The target is the DUF4325 domain-containing protein from Sphingobacteriaceae, and the binder is an antibody Fv made of a VH and a VL chain, each numbered sequentially.

Target: MLVNIKEILNSDSALTPSSGELIYNIIEEEIASKRSISLDFKGIEIITSAFLNSAVGRLYSKYSSSELNSALHIVNIPNDDLQLLKKVIERAKAYFKDQKSFNEGLEGKFD

Starting binder: VH: EVQLVESGGGLVQPGGSLRLSCAASGYTMTDYLTHWVRQAPGKGLEWVARVDAEDDITSYNQKFKGRFTLSVDNSKNTAYLQMNSLRAEDTAVYYCARGALVWWGQGTLVTVSS VL: DIQMTQSPSSLSASVGDRVTITCRSSQSVGQFQGESLFHWYQQKPGKAPKLLIYTASKLQSGVPSRFSGSGSGTDFTLTISSLQPEDFATYFCSQEYDLIITFGQGTKVEIK

This is the structural model for those sequences.
Amino acid sequence: MLVNIKEILNSDSALTPSSGELIYNIIEEEIASKRSISLDFKGIEIITSAFLNSAVGRLYSKYSSSELNSALHIVNIPNDDLQLLKKVIERAKAYFKDQKSFNEGLEGKFD
Amino acid sequence: EVQLVESGGGLVQPGGSLRLSCAASGYTMTDYLTHWVRQAPGKGLEWVARVDAEDDITSYNQKFKGRFTLSVDNSKNTAYLQMNSLRAEDTAVYYCARGALVWWGQGTLVTVSS
Amino acid sequence: DIQMTQSPSSLSASVGDRVTITCRSSQSVGQFQGESLFHWYQQKPGKAPKLLIYTASKLQSGVPSRFSGSGSGTDFTLTISSLQPEDFATYFCSQEYDLIITFGQGTKVEIK
Repeated sequence: MLVNIKEILNSDSALTPSSGELIYNIIEEEIASKRSISLDFKGIEIITSAFLNSAVGRLYSKYSSSELNSALHIVNIPNDDLQLLKKVIERAKAYFKDQKSFNEGLEGKFD
Repeated sequence: EVQLVESGGGLVQPGGSLRLSCAASGYTMTDYLTHWVRQAPGKGLEWVARVDAEDDITSYNQKFKGRFTLSVDNSKNTAYLQMNSLRAEDTAVYYCARGALVWWGQGTLVTVSS
Repeated sequence: DIQMTQSPSSLSASVGDRVTITCRSSQSVGQFQGESLFHWYQQKPGKAPKLLIYTASKLQSGVPSRFSGSGSGTDFTLTISSLQPEDFATYFCSQEYDLIITFGQGTKVEIK
């Protein structure tokens, strides 16, 4: 399935967490159904880390990098925006892995 | 049980190199972030680097200017810290730690001296 | 890089005393989903550090309730309400910003 962000948002600007949530819901539905999806950045003029985190970063709370690498494909993204997306993903992955570690604590070990 | 065991420390001359190992057991390294943190004798903690073993993405403390390289061999469930161009000020206990610095190894001592 | 400064660098206290340690960052620490990426660690001689408080104010499992953390932005505080013999140690703050972690210089708490 190919999803163009500009068409979904009816805008060439991807700025807000709420617009990111629209994209997230489409992606998550496909991945939960074991299907792959291509997210198409063609026609987007400006994009924020807030949008990217809500649309893509949030997926790392539910899916592994392996699952997302095989199911979610990014197409037509300019190099500067790709670098921003990579940073958003790195921060999200670190955050959600850290939350797992805090919740587990030092399970069964006392010194 | 969860264990992290550092090894590879020792005495090395200035300008030399060492490779430290962090062998993990009781868990799969791809499930957690792995860090290196060092502590010079009688001094504070200094974060060195972090790797996500799932995709090999790393972040480094800029202070080390590419002298240190963190890598992972998932088939051995082991992370490595390659340290090059060592200086006296690199003398420290080097810890590996899992996750959000929740689980720590016992550390391995690196001494850089003539 | 963000610099973390702890105050005091050392203190002497008696069992039962209230102890307060502060940590100031040179700029706001990192945040994610409304939480400060800021933590407190305890370290005893010859041992690895132990996490006490994560995300500024949450106690790690097994940490006694006499420990508490507060603060946001640039100013953070660790409080020990009634110091116990096992609390004599060195305490470190840490923060993360843009995937880079820095520690404070440490605060040594000694028996008076």

Every structure, contact and effect on binding described here came from a structure prediction model's own judgement of the interface; nothing was measured at the bench.

## Variant 1: VH G99F with VL L99A

This variant paired G to F at position 99 of VH, in CDR-H3, with L to A at position 99 of VL, in CDR-L3. It was predicted to be strongly affinity-lowering, so the starting design remained the current lead. VH G99 had only grazed the target's D98 and S101, while VL L99 had packed against E90 and R91. The model could not place the altered complex reliably, so there were no trustworthy new contacts to compare. The loss may reflect a bulky ring forced in where glycine had been, a leucine cut short, or both.

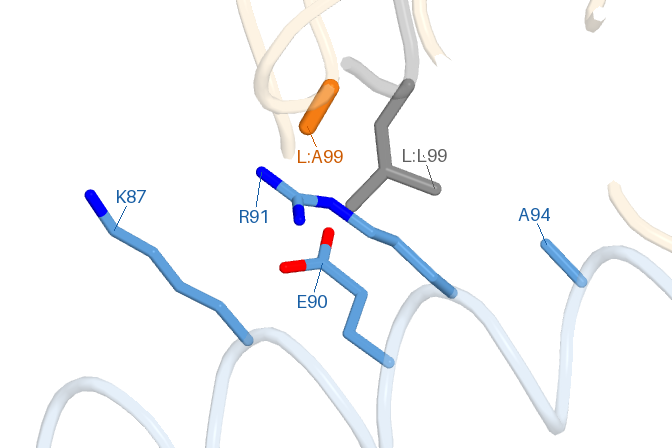
Close-up of the L to A change at position 99 of VL, with the old side chain in gray, the new one in orange and target residues K87, E90, R91 and A94 in blue. Here and below, any dashes link polar atoms that lie close in one sampled model; the description keeps to bonds found in a majority of the models.

## Variant 2: VL F32Y with E96D

Two VL changes came together: F to Y at position 32 in CDR-L1, and E to D at position 96 in CDR-L3. Against the starting design, the pair was predicted to leave a better binder, and it became the current lead. F32 had packed on the target's N53, R91, A92, Y95 and F96. Y32 kept most of that packing, though not F96, and added a hydrogen bond to N53. At position 96, the backbone gained a hydrogen bond to R91, while the acid still sat near the target's like-charged D98. Tyrosine's added polarity probably suited N53, but the two changes could not be separated here.

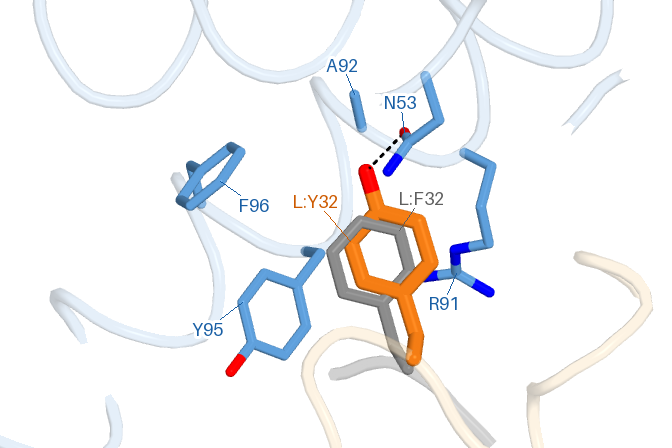
Close-up of the F to Y change at position 32 of VL, with target residues N53, R91, A92, Y95 and F96.

## Variant 3: VH D31E with VL S61R

Here D became E at position 31 of VH, in CDR-H1, and S became R at position 61 of VL, in CDR-L2. With both changes made, predicted binding would probably be about the same, and the current lead stayed in place. VH D31 had lightly touched K97 and K100; the longer E31 formed a salt bridge with K100. VL S61 had no steady contact, and R61 only brushed N103, E104, E107 and F110. The new salt bridge evidently brought no net predicted gain, and the contacts do not show why.

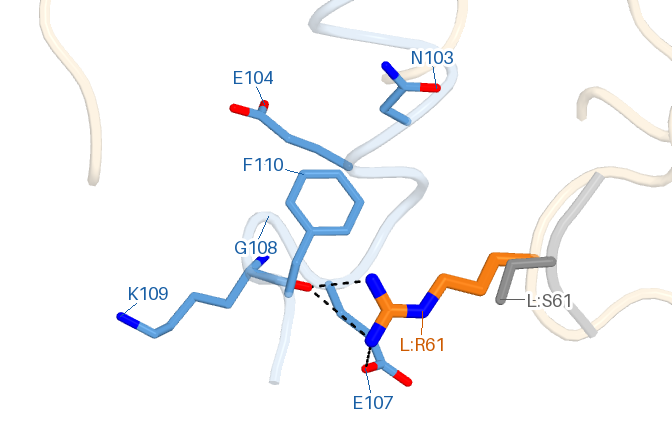
Close-up of the S to R change at position 61 of VL, with target residues N103, E104, E107, G108, K109 and F110.

## Variant 4: VL L37F

The single change was L to F at position 37 of VL, in CDR-L1. Were the binder to take it on, the expected result would be a loss of binding, so it was not carried forward. L37 had packed on R91, and F37 packed on both R91 and Y95. That local gain came with losses nearby: VL E35 gave up its hydrogen bond to Y95, and the D96 backbone gave up its bond to R91. The larger ring probably disturbed polar contacts that the smaller leucine had left intact.

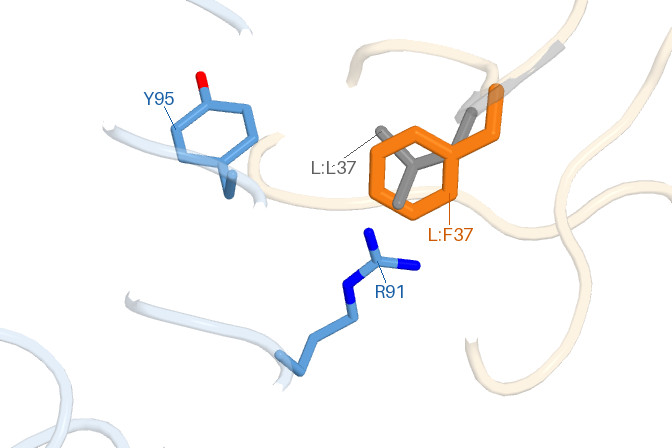
Close-up of the L to F change at position 37 of VL, with target residues R91 and Y95.

## Variant 5: VH L33Q with VL Q60L

This variant combined L to Q at position 33 of VH, in CDR-H1, with Q to L at position 60 of VL, in CDR-L2. Under the pair, predicted binding was better, and both changes entered the current lead. VH L33 had packed on A94 and K97, whereas Q33 kept only A94. VL Q60 had merely skimmed F102 and G105, and L60 packed on both. Greater nonpolar contact at position 60 is a plausible reason for the gain, although it arrived alongside the loss of two hydrogen bonds elsewhere, from VH S59 to E90 and from the VL D96 backbone to R91.

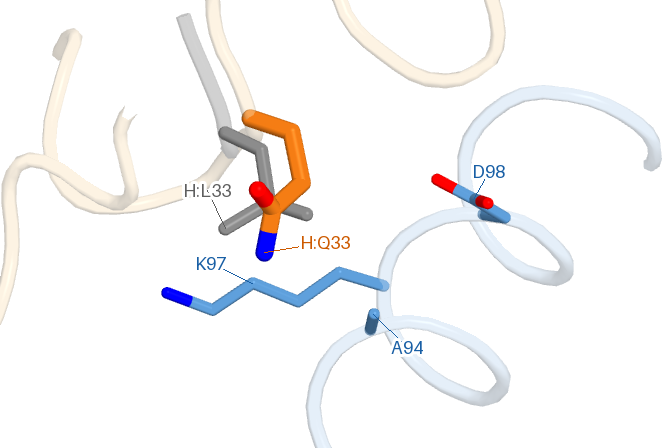
Close-up of the L to Q change at position 33 of VH, with target residues A94, K97 and D98.

## Variant 6: VH D56G

D was changed to G at position 56 of VH, in CDR-H2. The variant was predicted to be affinity-enhancing and became the current lead. Neither the aspartate nor the glycine had a steady contact with the target. The only shifts lay nearby, where VH D52 and D55 now sat close to E90, a like charge that would not be expected to help. The contacts therefore leave this gain unexplained.

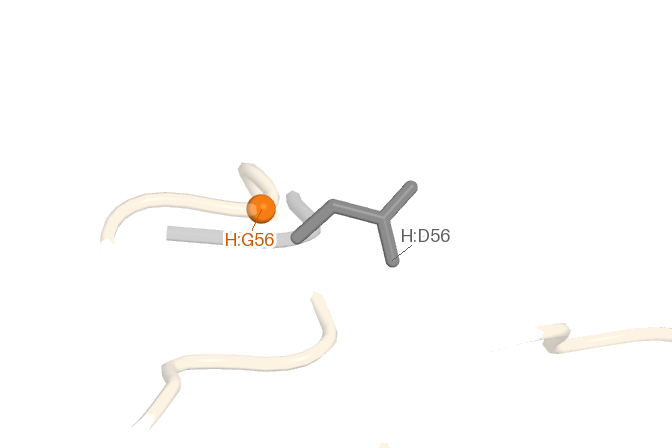
Close-up of the D to G change at position 56 of VH, where no target residue is near enough to be drawn.

## Variant 7: VL Y32F

This change took position 32 of VL, in CDR-L1, from Y back to F. Against the current lead, it was predicted to leave a poorer binder, and Y32 was kept. Both side chains packed on N53, R91, A92, Y95 and F96, but only Y32 also had a hydrogen bond to N53. With the packing preserved and no other change present, losing that polar contact is the likeliest reason for the drop.

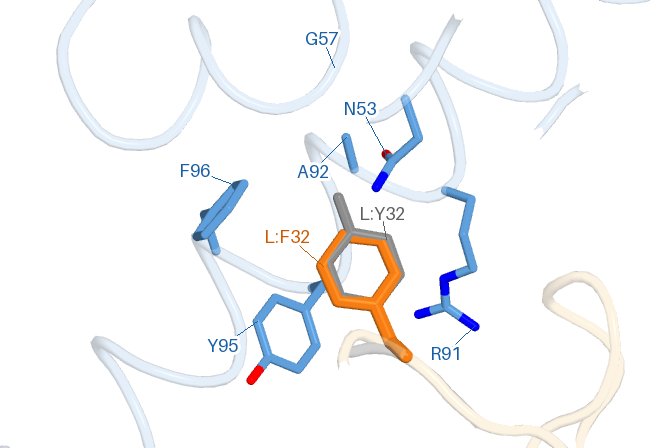
Close-up of the Y to F change at position 32 of VL, with target residues N53, G57, R91, A92, Y95 and F96.

## Variant 8: VH E54R with VL Y32F

The same Y to F change at position 32 of VL was joined by E to R at position 54 of VH, in CDR-H2. If both were made, binding would probably be badly compromised, according to the prediction, and the current lead stood. VH E54 had a hydrogen bond to S65 and a salt bridge with K97; R54 instead placed a positive charge near that lysine. VH D52 also lost its salt bridge with K93. Since Y32F alone had cost less, the charge reversal at position 54 probably deepened the loss.

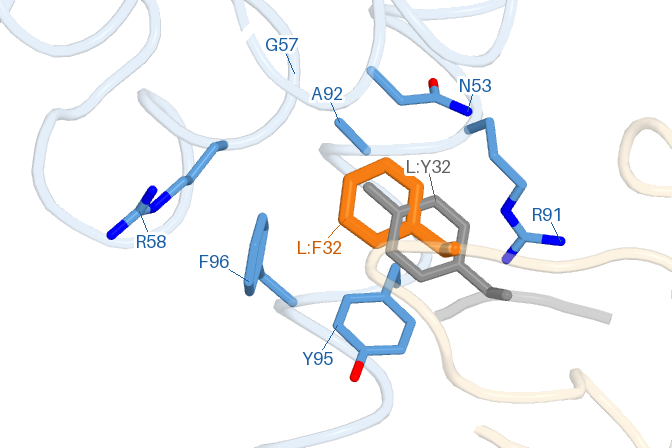
Close-up of the Y to F change at position 32 of VL in this variant, with target residues N53, G57, R58, R91, A92, Y95 and F96.

## Variant 9: VL L60I

At position 60 of VL, in CDR-L2, L was exchanged for I. Were the binder to adopt it, the expected result would be essentially no change in binding, and the lead kept its leucine. L60 packed on G105 and L106, while I60 packed on F102 and G105. The two side chains are similar in size and both nonpolar, which fits the even result.

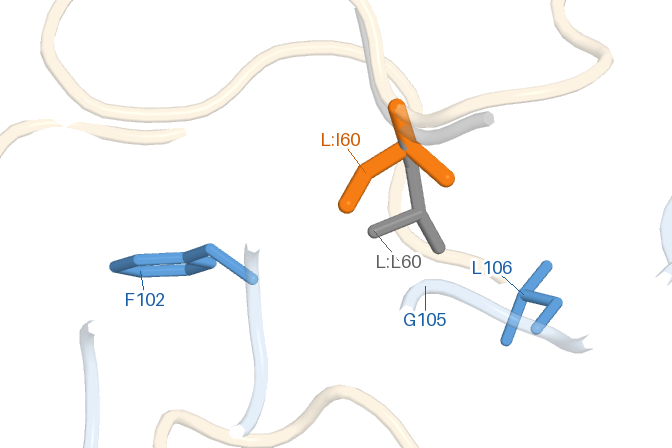
Close-up of the L to I change at position 60 of VL, with target residues F102, G105 and L106.

## Variant 10: VH Q33D with E54Q

Two VH changes were made together: Q to D at position 33 in CDR-H1, and E to Q at position 54 in CDR-H2. Under them, predicted binding was worse, so neither was kept. D33 gained a salt bridge with K97 but also sat near the like-charged D98. Q54 lost both of E54's contacts, the hydrogen bond to S65 and the salt bridge with K97. Moving a negative charge from position 54 to position 33 apparently did not make up for its absence at 54, though the pair cannot be split into separate effects.

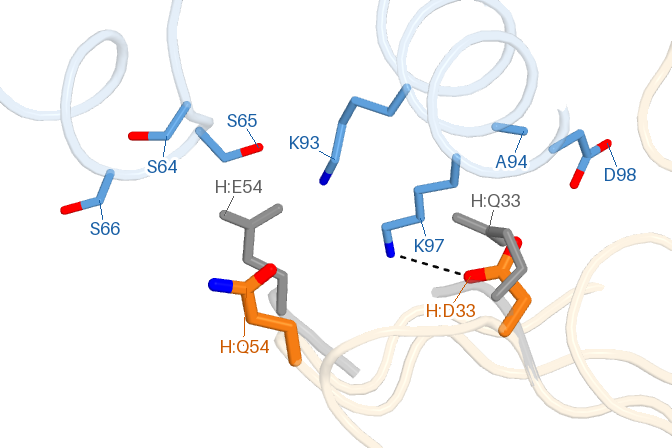
Close-up of the Q to D change at position 33 and the E to Q change at position 54 of VH, with target residues S64, S65, S66, K93, A94, K97 and D98.

## Variant 11: VH R98I with VL D98F

This variant joined R to I at position 98 of VH, in CDR-H3, with D to F at position 98 of VL, in CDR-L3. It was predicted to be affinity-lowering, and the current lead was unchanged. VH R98 had formed a salt bridge with E104, while I98 had no steady contact. VL D98 and F98 each touched R91 only lightly. The predicted binding pose also shifted: VH W103 lost its contacts with G105 and L106 and packed on F110 instead. Loss of the charge pairing with E104 may have contributed, but the shift and the second change blur the cause.

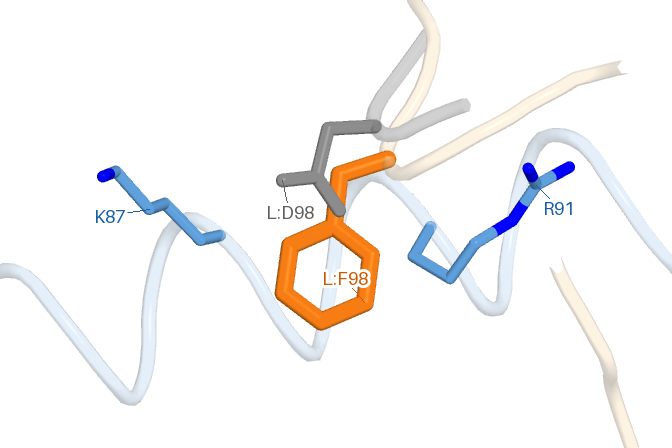
Close-up of the D to F change at position 98 of VL, with target residues K87 and R91.

## Variant 12: VL Y32E

Position 32 of VL, in CDR-L1, was changed from Y to E. Against the current lead, this was predicted to leave a poorer binder, and the tyrosine stayed. Y32's hydrogen bond to N53 and its broad packing shrank to packing on Y95 alone. VL Q33 picked up packing on Y95 and F96, but VL D96 lost its salt bridge with R91. Glutamate has no aromatic ring with which to replace tyrosine's broad contact, a likely reason for the loss.

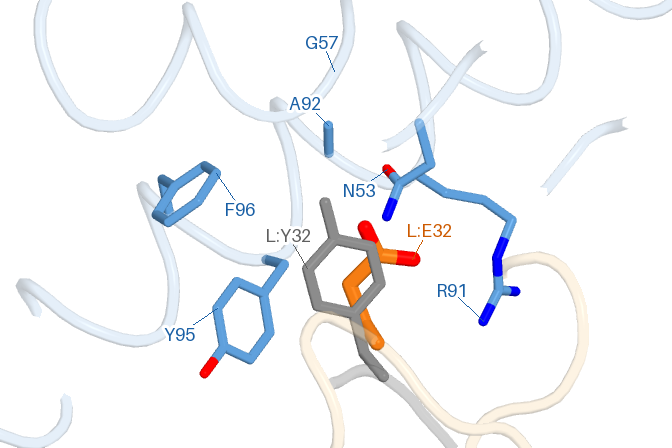
Close-up of the Y to E change at position 32 of VL, with target residues N53, G57, R91, A92, Y95 and F96.

## Variant 13: VL L99P

L was replaced by P at position 99 of VL, in CDR-L3. If this change were made, binding would probably be severely compromised, by the model's estimate, and the lead kept L99. The leucine had packed on E90 and R91; the proline only grazed E90. VL D96 also lost its salt bridge with R91, while VH E54 gained new hydrogen bonds to S64 and the backbone of S66. The lost nonpolar packing probably mattered, and those new bonds did not compensate.

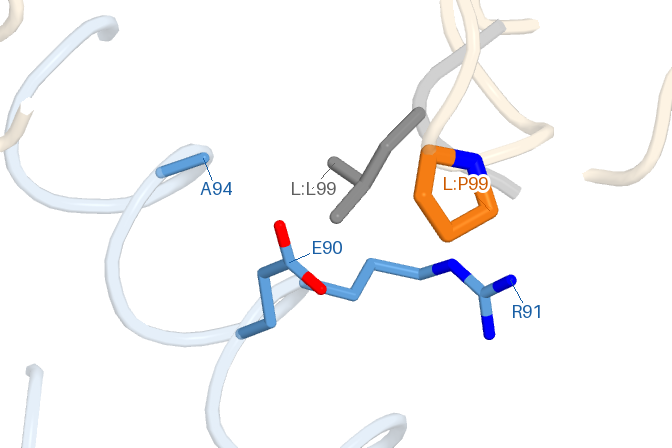
Close-up of the L to P change at position 99 of VL, with target residues E90, R91 and A94.

## Variant 14: VL Y32F with L60Q

Two VL changes were combined: Y to F at position 32 in CDR-L1, and L to Q at position 60 in CDR-L2. Were the binder to take on both, the predicted result would be a large loss of binding, and the lead held. F32 kept the packing but lost the hydrogen bond to N53. L60 had packed on G105 and L106, whereas Q60 only skimmed F102 and G105. The loss was larger than with Y32F alone, which suggests that the polar side chain at position 60 carried a cost of its own.

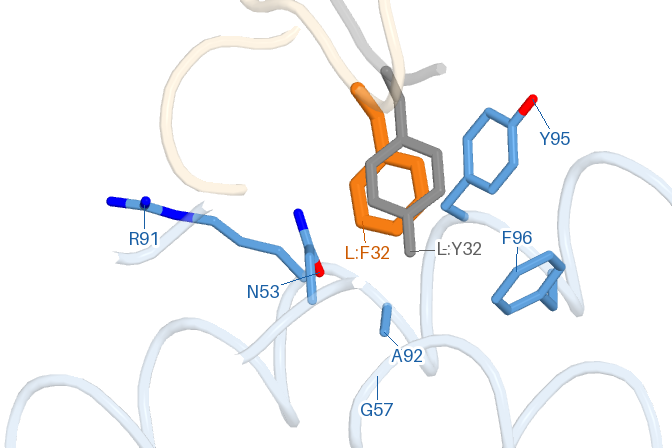
Close-up of the Y to F change at position 32 of VL in this pair, with target residues N53, G57, R91, A92, Y95 and F96.

## Variant 15: VH Y32L with D52Q

The two VH changes were Y to L at position 32 in CDR-H1, and D to Q at position 52 in CDR-H2. Under this pair, predicted binding was worse, and neither was adopted. Y32 had packed on K100 and E104 and hydrogen-bonded to E104; L32 packed only on S101. D52 had formed salt bridges with K93 and K97, despite sitting near E90. Q52 replaced them with hydrogen bonds to E90 and K97 and packing on K93. Losing VH Y32's polar contact and D52's charge pairing may both have hurt, but their shares are unknown.

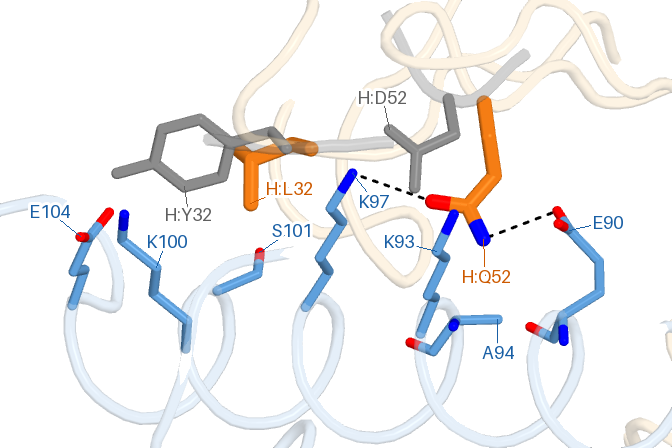
Close-up of the Y to L change at position 32 and the D to Q change at position 52 of VH, with target residues E90, K93, A94, K97, K100, S101 and E104.

## The final design

The best design overall was the lead set by variant 6, predicted to bind far better than the start. It carries L33Q and D56G in VH, and F32Y, Q60L and E96D in VL.

Final binder: VH: EVQLVESGGGLVQPGGSLRLSCAASGYTMTDYQTHWVRQAPGKGLEWVARVDAEDGITSYNQKFKGRFTLSVDNSKNTAYLQMNSLRAEDTAVYYCARGALVWWGQGTLVTVSS VL: DIQMTQSPSSLSASVGDRVTITCRSSQSVGQYQGESLFHWYQQKPGKAPKLLIYTASKLLSGVPSRFSGSGSGTDFTLTISSLQPEDFATYFCSQDYDLIITFGQGTKVEIK

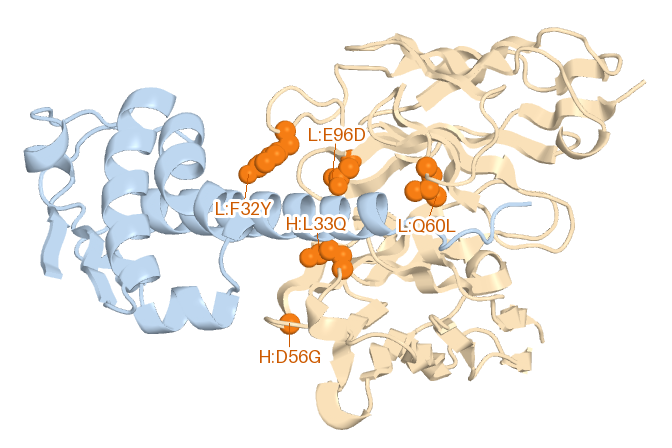
The whole final complex, with the target in pale blue, the binder in pale orange and the side chains that differ from the start as orange spheres.

## What this target wants from a binder

The predictions favor a tyrosine at VL position 32, which offers a broad aromatic face to R91, A92, Y95 and F96 and a polar group for N53. Phenylalanine kept the first and lost the second; glutamate lost most of both. VL position 60 favors a medium-sized nonpolar side chain beside G105, with leucine and isoleucine about equal and glutamine apparently worse. VL position 99 favors leucine against E90 and R91: proline alone was costly, and alanine failed in a pair. At VL position 37, leucine was preferred to phenylalanine.

On the VH side, the target's lysines, K93 and K97, appear to want acids at positions 52 and 54. Arginine at 54 seems particularly unsuitable, while the evidence against glutamine at either position comes only from paired changes. The same caution applies to keeping Y32 and R98 near E104. Glutamine at position 33 came in with a winning pair, so its own value is unproven. Glycine at position 56 was favored by itself, for reasons the contacts do not reveal. VH V102 and W103 make many of the CDR-H3 contacts but were never varied.

The main things to avoid are positive charge facing K97, loss of nonpolar packing at VL 60 and 99, and the assumption that one added contact means better binding. The extra salt bridge in variant 3 and the extra packing in variant 4 brought no predicted gain.